# Antibody substitutions against a DUF4258 domain-containing protein

The target is a DUF4258 domain-containing protein from Propionibacteriaceae: MKLKLTQAARKHRIGAARIAHVVSTSQPTVGVRPSGEPEYYWIGGDDRGLELEIVGVLVQTDGEPTMLIIHAMPTALRRK

The starting antibody Fv, numbered sequentially along each chain: VH: QVQLKESGPGLVAPSQSLSITCTVSGFSLTSYGVNWVRQPPGKGLEWLGMINKDDETYYNSALKSRLSISKDNSKSQVFLKMNSLHTDDTARYYCARIFNGQLYYWGQGTTLTVSS VL: DIQMTQSPASLSASVGETVTITCRASGNLDFYLAWYQQKQGKSPQLLVYYADVLADGVPSRFSGSGSGTQYSLKINSLQPEDFGSYYCQHFYDTIYTFGGGTKLEIK

Structure prediction before any mutation:
């Protein structure tokens, strides 16, 4: 499965390797967007031990499943 | 392959009601919703509303009081109804299905003329 | 409801030129923005989604960008098949809104 970052996912300067680490090592929470496509939420540590929150949408590109990352941010920056 | 085809009355008098049918193939209405979009002659696109896989409906707020969208999953048909027609409702009416969350598959559209 | 304004409403350009079409929204779209092309007499076709992701089969001379309330579609090195109308669209939650469109004509 391919991982692709959108411009939105780069807003907080989180590199692809850090995002890939969280995605591969954490269990996502799965939801469904109003348009029906699956939406994935990760909260987990990256390869540096820093906690990230990540949102992905599962799409098809060139006939292959692709996790399109639309949000990536250190959890320390979010407001609770 | 995913296909959508609109069919409707073509010509309708003002104050009457419109009913347009979108017949789909290549997918199930229990898996994907359908959107309606119209385009007046020489003008832009206007989203009208949608019905999702779970039968929930959402409408353009400006037209909500006159619109109704329903479907028959077993017949692979989605229905657009619009009441109290006037000449400004003259347009080409499209149905469209989402792929990757976007309106990717479109029917060819059907023209409705509202005229005395 | 989000209001969408496209500019320009129309423009003329020559083959080989680069053009930019702008979409402005009344509120933050947070990158939930798509671009569509419609050739005369045809149904709309998706070009870009999530502001900068090209749909399958779309030539790389098309690119999307922007953030917040302002987004752009850029077409490098115009080809004869690029003439037609272009629409931005906000796609978030239960609200879908098209911009007013931009007609791109050959000079």
């Amino acid at each position: 499965m391919k991982l692709k970052l959108t411009q939105a996912a780069r807003k907080h300067r989180i590199g692809a390797a850090r995002i890939a680490h969280v995605v591969s090592t954490s269990q996502p929470t799965v939801g469904v967007r109003p348009s029906g496509e699956p939406e994935y939420y990760w909260i987990g540590g990256d390869d540096r031990g820093l906690e990230l929150e990540i949102v992905g949408v599962l799409v098809q590109t060139d006939g292959e499943p692709t996790m399109l990352i639309i949000h990536a941010m250190p959890t320390a920056l979010r407001r609770k | 392959q995913v296909q959508l085809k609109e069919s409707g009355p073509g010509l309708v008098a003002p104050s009457q009601s419109l009913s347009i049918t979108c017949t789909v193939s290549g997918f199930s209405l229990t898996s994907y919703g359908v959107n309606w979009v119209r385009q007046p002659p020489g003008k832009g696109l206007e989203w009208l509303g949608m019905i999702n896989k779970d039968d929930e409906t959402y409408y353009n707020s400006a037209l909500k009081s006159r619109l109704s969208i329903s479907k028959d999953n077993s017949k692979s048909q989605v229905f657009l109804k619009m009441n109290s027609l006037h000449t400004d409702d003259t347009a080409r009416y499209y149905c469209a299905r989402i792929f990757n969350g976007q309106l990717y598959y479109w029917g060819q559209g059907t023209t409705l003329t509202v005229s005395s | 409801d989000i209001q969408m304004t496209q500019s320009p409403a129309s423009l003329s350009a020559s083959v080989g030129e680069t053009v930019t079409i702008t979409c402005r929204a009344s509120g933050n779209l947070d990158f939930y923005l798509a671009w569509y092309q419609q050739k005369q007499g045809k149904s709309p076709q998706l070009l870009v989604y999530y502001a900068d992701v090209l749909a399958d089969g779309v030539p790389s001379r098309f690119s999307g960008s922007g953030s917040g309330t302002q987004y752009s579609l850029k077409i490098n090195s115009l080809q004869p098949e690029d003439f037609g109308s272009y629409y931005c669209q906000h796609f978030y939650d239960t609200i879908y809104t098209f911009g007013g469109g931009t007609k791109l004509e050959i000079k």

Every structure and outcome here is a computed prediction, not a laboratory measurement.

## VH I98G and VL Y50T

The first design changes I to G at VH position 98, in CDR-H3, and Y to T at VL position 50, in CDR-L2. I98 rests against target S35, and Y50 against target L68 and I70. What the pair does, basically, is reduce predicted binding, so the starting design stays.

T50 keeps its hydrophobic partners and adds target T6, while G98 only grazes target E37. The antibody shifts, gaining contact with target S35 and G36 through CDR-H2 but loosening CDR-H3's hold on target V59 and Q60. That loss may be the cost, though either substitution could cause it.

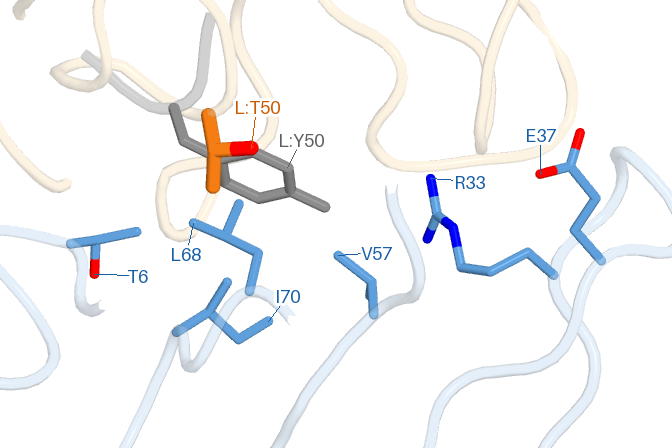
VL Y50T near target T6, L68 and I70, with the old side chain gray, the new one orange and target residues blue. The close-ups each come from a single predicted structure, whose polar contacts are dashed; the text goes by what most predictions agree on, which may be fewer bonds.

## VL F91N

This design changes F to N at VL position 91, in CDR-L3, where F91 has no steady target contact. Introducing it is predicted to raise binding greatly, making this the best design so far.

The backbone of N91 hydrogen-bonds to target R33. Across the interface, VH M50 settles against target P34 and S35, and VH N52 bonds to the P34 backbone. Since none of this uses the new side chain directly, removing the bulky ring probably lets the target loop seat better.

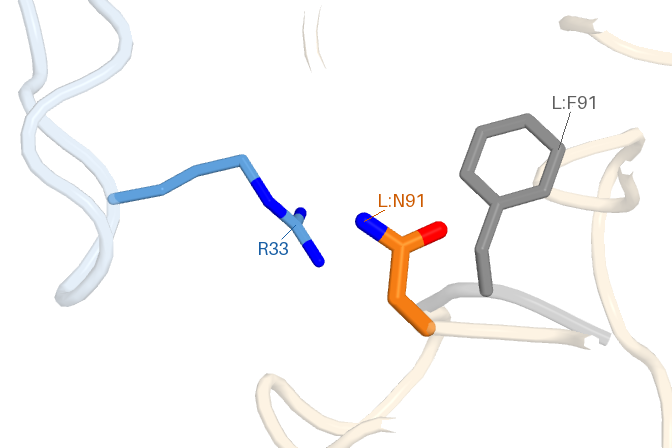
VL F91N with target R33.

## VL Y49R

With N91 carried forward, Y becomes R at VL position 49, a framework residue that brushes target V59, Q60, T61 and L68. The prediction is strongly unfavorable, and Y49 stays.

R49 only skims target V59 and T61. Such faint contacts hardly explain the drop, but a flexible, charged side chain may suit this partly hydrophobic surface poorly.

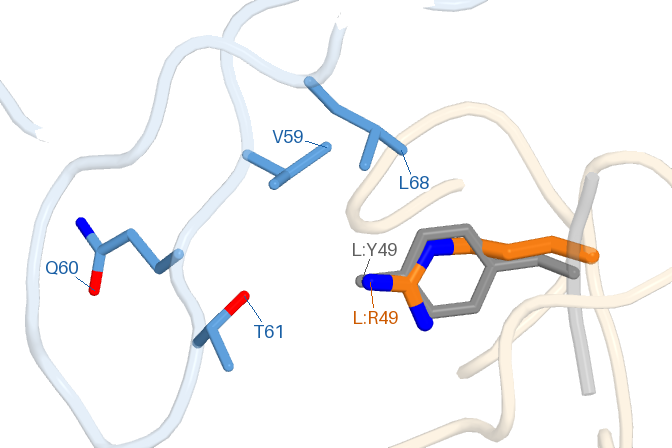
VL Y49R with target V59, Q60, T61 and L68.

## VH N100R

Here N becomes R at VH position 100, in CDR-H3. N100 lies against target V59 and hydrogen-bonds to the backbone of target Q60. What this does, basically, is cut predicted binding sharply, so it is dropped.

The complex has no reliable modelled arrangement, leaving no new contacts to inspect. A short amide suits bonding to a nearby strand backbone, and arginine is plausibly too long for that job.

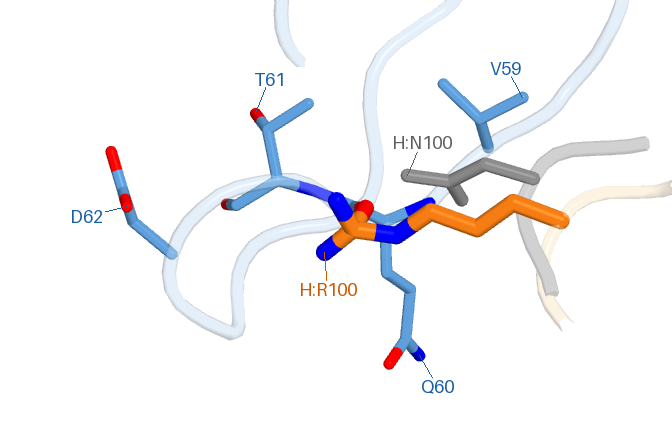
VH N100R with target V59, Q60, T61 and D62.

## VH E56N and VL F31V

This design changes E to N at VH position 56, in CDR-H2, and F to V at VL position 31, in CDR-L1. E56 has no steady target contact, while F31 leans on target A8. Introducing both is expected to raise binding, and they join VL N91 in the best design so far.

V31 meets target I70, VL D52 gains contact with target T6, and VH N56 remains off the target. Compact valine may fit better beside hydrophobic I70, but removing VH E56's charge could also help. Neither substitution is tested alone.

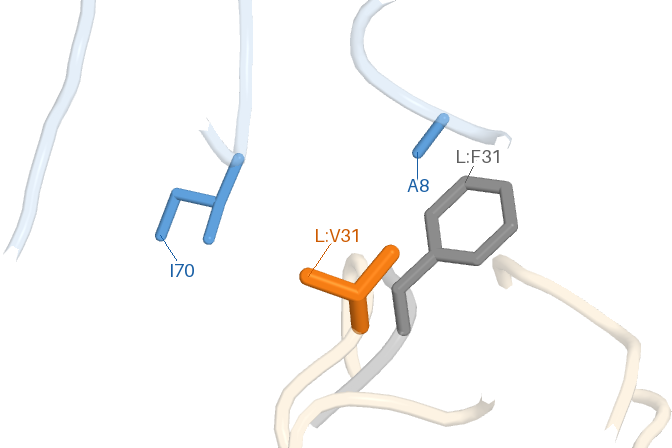
VL F31V with target A8 and I70.

## VL D52L and N91L

Next come D to L at VL position 52, in CDR-L2, and N to L at VL position 91. D52 touches target T6 and Q7 and hydrogen-bonds to the Q7 backbone, while N91's backbone bonds to target R33. The computed effect is strongly unfavorable, and neither is kept.

No dependable binding geometry emerges. Leucine's side chain cannot hydrogen-bond at 52, and at 91 it restores hydrophobic bulk. Either could be responsible.

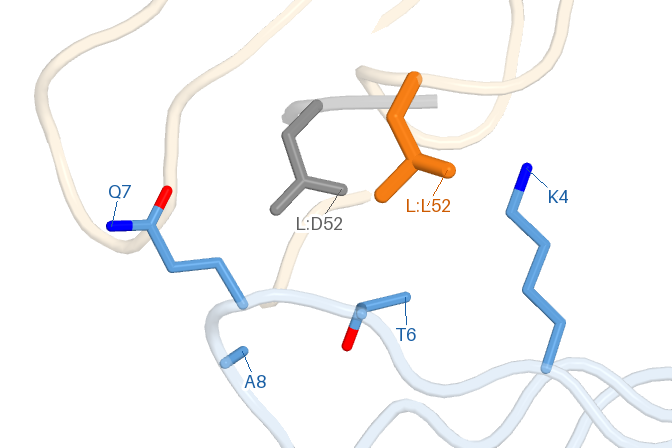
VL D52L with target K4, T6, Q7 and A8.

## VL D52N and D56S

This design changes D to N at VL position 52, beside target T6 and Q7, and D to S at VL position 56, also in CDR-L2. D56 touches target T61 and bonds to the backbone of target D62, despite their like charges. What the pair does, basically, is reduce predicted binding greatly, so both aspartates stay.

N52 still touches and bonds to target Q7, but the Q7 backbone bond and T6 contact are gone. S56 only grazes target D62. Carboxylates accept backbone hydrogen bonds well, and losing these may outweigh any relief from repulsion.

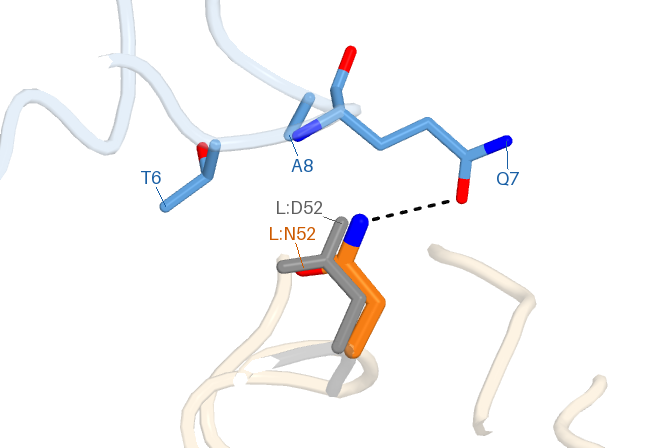
VL D52N with target T6, Q7 and A8.

## VL Y32H and Y92P

Here Y becomes H at VL position 32, in CDR-L1, and Y becomes P at VL position 92, in CDR-L3. Y32 lies against target R33, E39 and I70 and hydrogen-bonds to E39, whereas Y92 just brushes R33. Introducing the pair is predicted to lower binding, and it is set aside.

H32 only skims target R33 and E39. P92 gains a backbone bond to R33, VL D93 meets target P34, and VL V31 moves from target I70 to A8. Histidine may be too short to replace tyrosine, though proline's share is unknown.

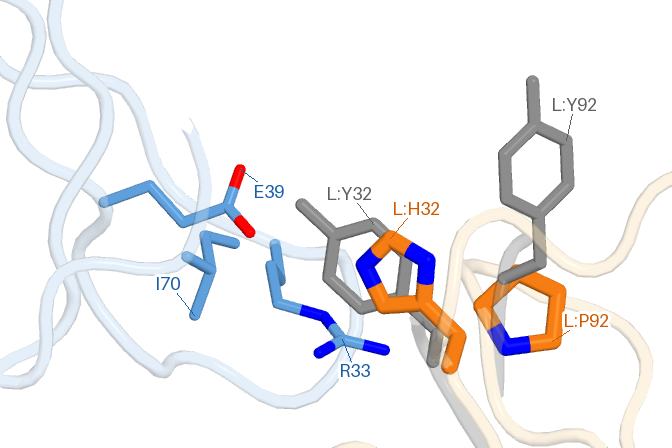
VL Y32H and Y92P with target R33, E39 and I70.

## VL V31L and Y50W

This design changes V to L at VL position 31 and Y to W at VL position 50. Both old residues touch target I70, and Y50 also covers target V57 and L68. The pair is strongly unfavorable in the prediction and is discarded.

The antibody cannot be placed with confidence. Enlarging two side chains that share a partner may overcrowd this hydrophobic patch.

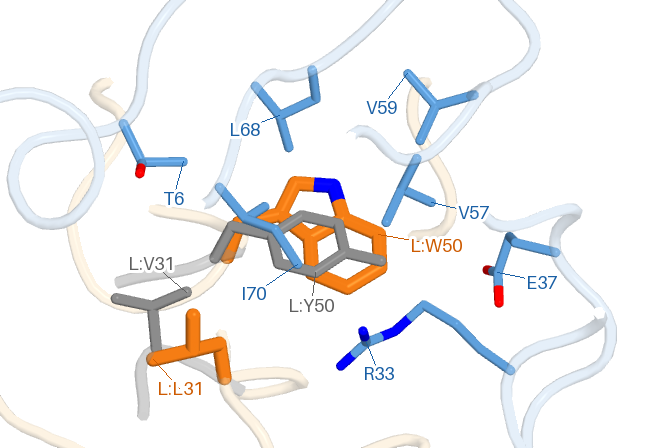
VL Y50W and V31L with target V57, L68 and I70.

## VL Y32N

Now Y becomes N at VL position 32, replacing the ring that spans target R33, E39 and I70. What this does, basically, is reduce predicted binding, so Y32 stays.

N32 and VL Y50 each bond to target R33, but VL N91 loses its own bond there. Position 32 no longer reaches target E39 or I70, and VL V31 slides from I70 to target A8. The new polar contacts apparently cannot replace tyrosine's reach.

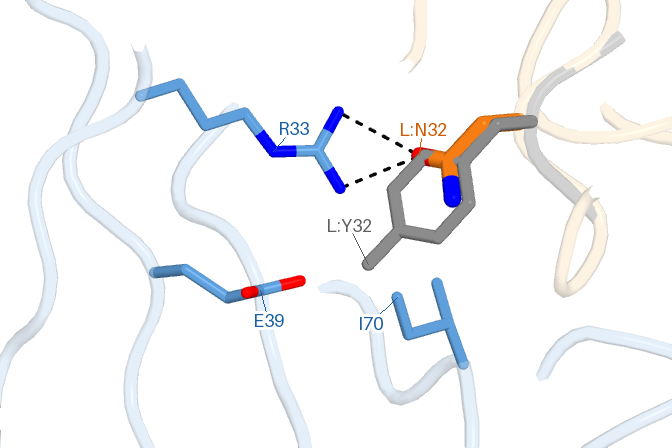
VL Y32N with target R33, E39 and I70.

## VL Y32F

Changing Y to F at VL position 32 removes only the hydroxyl from the residue that bonds to target E39. Introducing it is predicted to lower binding sharply, and it is not kept.

F32 holds on to target R33 but loses E39 and I70, and VH I98 leaves target E37. The hydroxyl probably anchors the ring. Phenylalanine may fare worse than asparagine because it offers no replacement hydrogen bond.

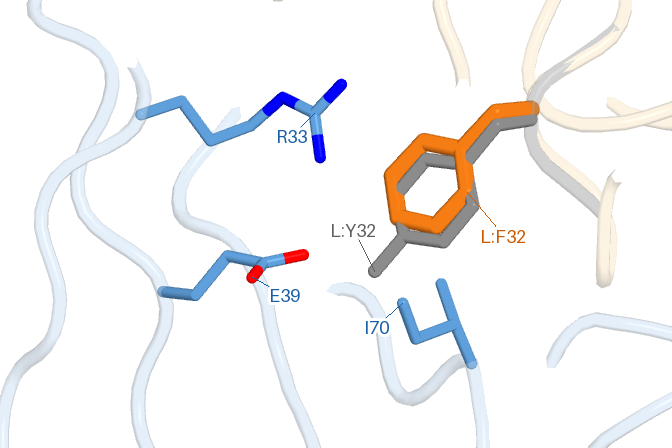
VL Y32F with target R33, E39 and I70.

## VL D56Y

This design changes D to Y at VL position 56, which touches target T61 and bonds to the D62 backbone. The modelled effect is unfavorable, so D56 stays.

Y56 only grazes target D62. As with serine, the contact and bond disappear, suggesting that aspartate's fit to this loop is worth the nearby like charge.

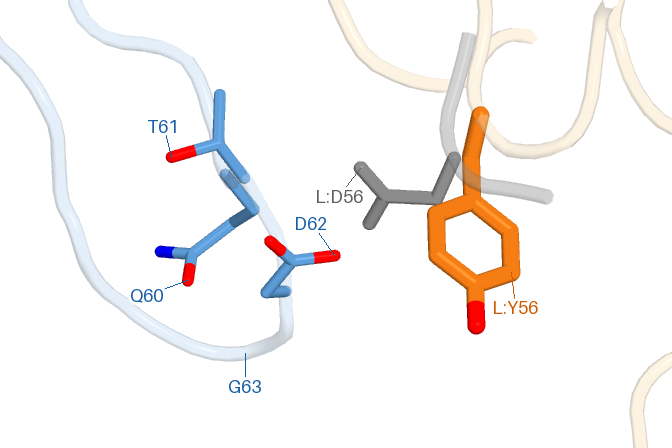
VL D56Y with target Q60, T61, D62 and G63.

## VL Y96H

Here Y becomes H at VL position 96, in CDR-L3, where the ring lightly touches target R33, P34 and S35. What this does, basically, is weaken predicted binding, and it is dropped.

H96 brushes only target S35. These slight contacts explain little, although the larger ring may help shape the surface that receives the loop.

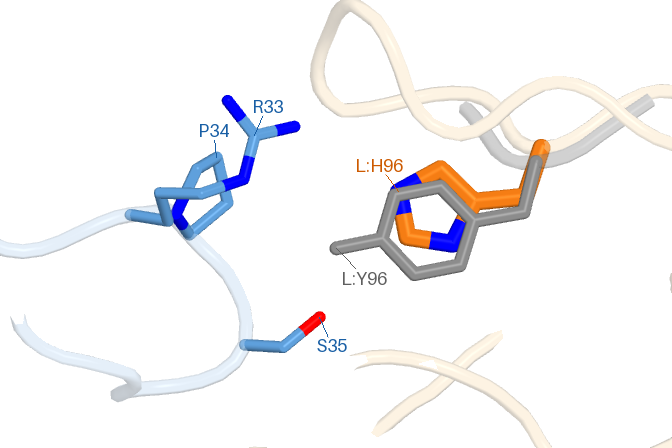
VL Y96H with target R33, P34 and S35.

## VL Y50M and D56L

This design changes Y to M at VL position 50, over target V57, L68 and I70, and D to L at VL position 56, beside target T61 and D62. Introducing both is expected to lower binding greatly, so neither is kept.

M50 retains the same partners, but L56 only skims target D62. VH I98 moves from target E37 to S35, VH M50 leaves S35, and VL Y32 loses its packing against target E39. The missing aspartate bond probably contributes, and flexible methionine may brace its neighbors less well than a ring.

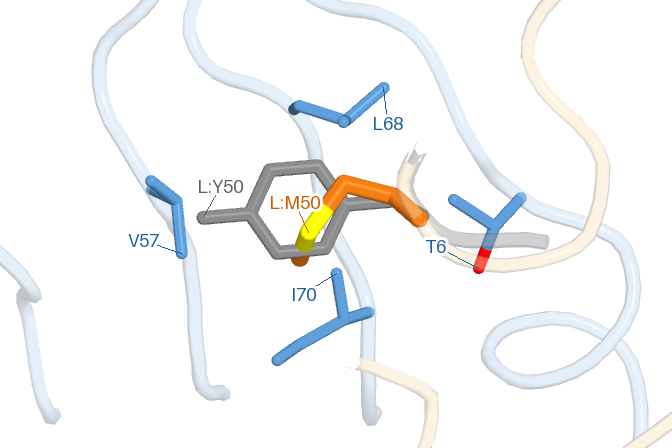
VL Y50M with target T6, V57, L68 and I70.

## VL Y50W and D56P

Here Y becomes W at VL position 50, on the target's hydrophobic patch, and D becomes P at VL position 56, which bonds to the target D62 backbone. The prediction is strongly unfavorable, and the pair is discarded.

As in the earlier tryptophan design, no trustworthy complex emerges. W50 may be too large, but it is never tested alone, and proline both removes the carboxylate and constrains the backbone.

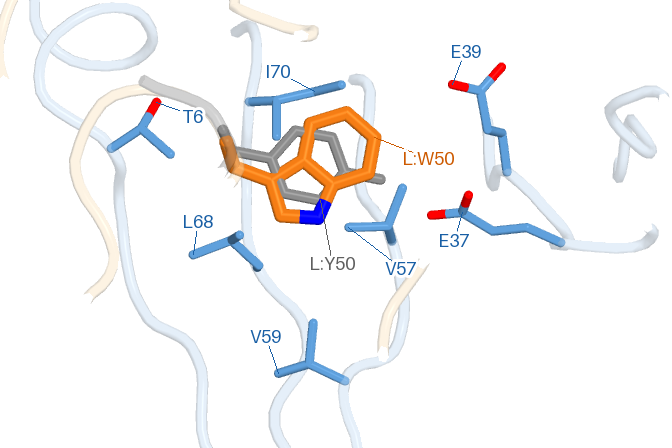
VL Y50W with target V57, V59, L68 and I70.

## VH Y58I

This design changes Y to I at VH position 58, in CDR-H2, where the ring rests on target P34. What this does, basically, is reduce predicted binding, so Y58 stays.

I58 only grazes P34, and VH M50 and N52 lose their contact and bond with it. Aromatic faces stack well on proline, so Y58 probably holds the loop in place for its neighbors.

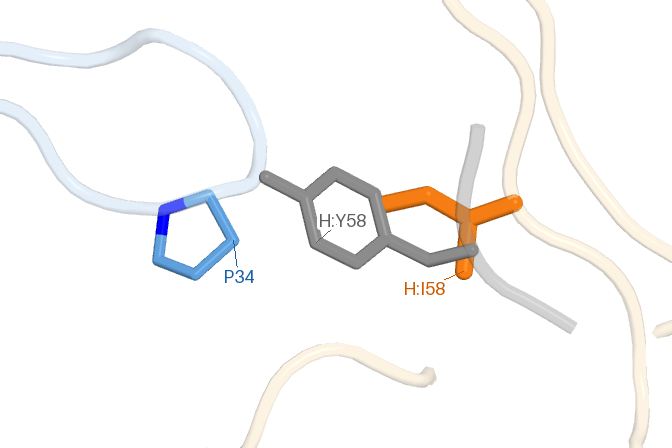
VH Y58I with target P34.

## VL Y92D

Here Y becomes D at VL position 92, which lightly touches target R33. Introducing it is predicted to lower binding, and it is not kept.

D92 makes no steady target contact, so no salt bridge forms with R33. VL D93 takes over from VL T94 at target P34, and VL V31 moves from target I70 to A8. Similar movements of V31 and D93 accompany proline here, suggesting that Y92 helps position the surrounding loops.

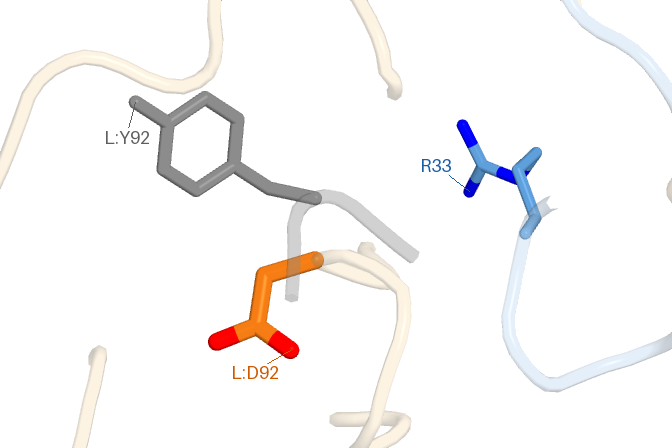
VL Y92D with target R33.

## The final design and what the target favors

The best design overall carries VH E56N, VL F31V and VL F91N: VH: QVQLKESGPGLVAPSQSLSITCTVSGFSLTSYGVNWVRQPPGKGLEWLGMINKDDNTYYNSALKSRLSISKDNSKSQVFLKMNSLHTDDTARYYCARIFNGQLYYWGQGTTLTVSS VL: DIQMTQSPASLSASVGETVTITCRASGNLDVYLAWYQQKQGKSPQLLVYYADVLADGVPSRFSGSGSGTQYSLKINSLQPEDFGSYYCQHNYDTIYTFGGGTKLEIK

It is predicted to bind far better than the starting design, with a confidently modelled interface.

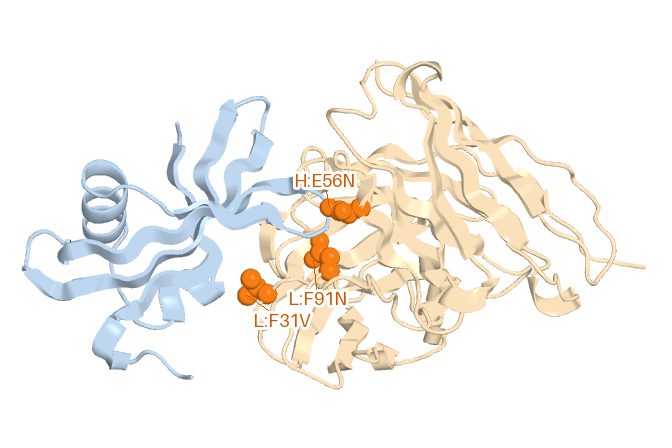
The whole final complex, with the target pale blue, the binder pale orange and side chains that differ from the start as orange spheres.

Around target R33 to S35, the predictions favor a small polar asparagine at VL 91, an aromatic ring at VH 58, and supporting contacts from VH M50 and N52. VL 32 calls for tyrosine, whose ring spans target R33 and I70 while its hydroxyl bonds to E39.

On the hydrophobic patch of target V57, L68 and I70, they favor VL Y50 with compact V31 nearby, although the evidence for both comes from paired substitutions. At the exposed backbone of target Q7, Q60 and D62, they favor short hydrogen-bonding side chains: VL D52, VH N100 and VL D56, respectively.

The predictions argue against enlarging VL 31 and 50 together, putting arginine at VH 100 or VL 49, and removing VL D56 merely because it sits near a like charge. They also favor keeping the tyrosines at VL 49, 92 and 96, even though these touch the target only lightly.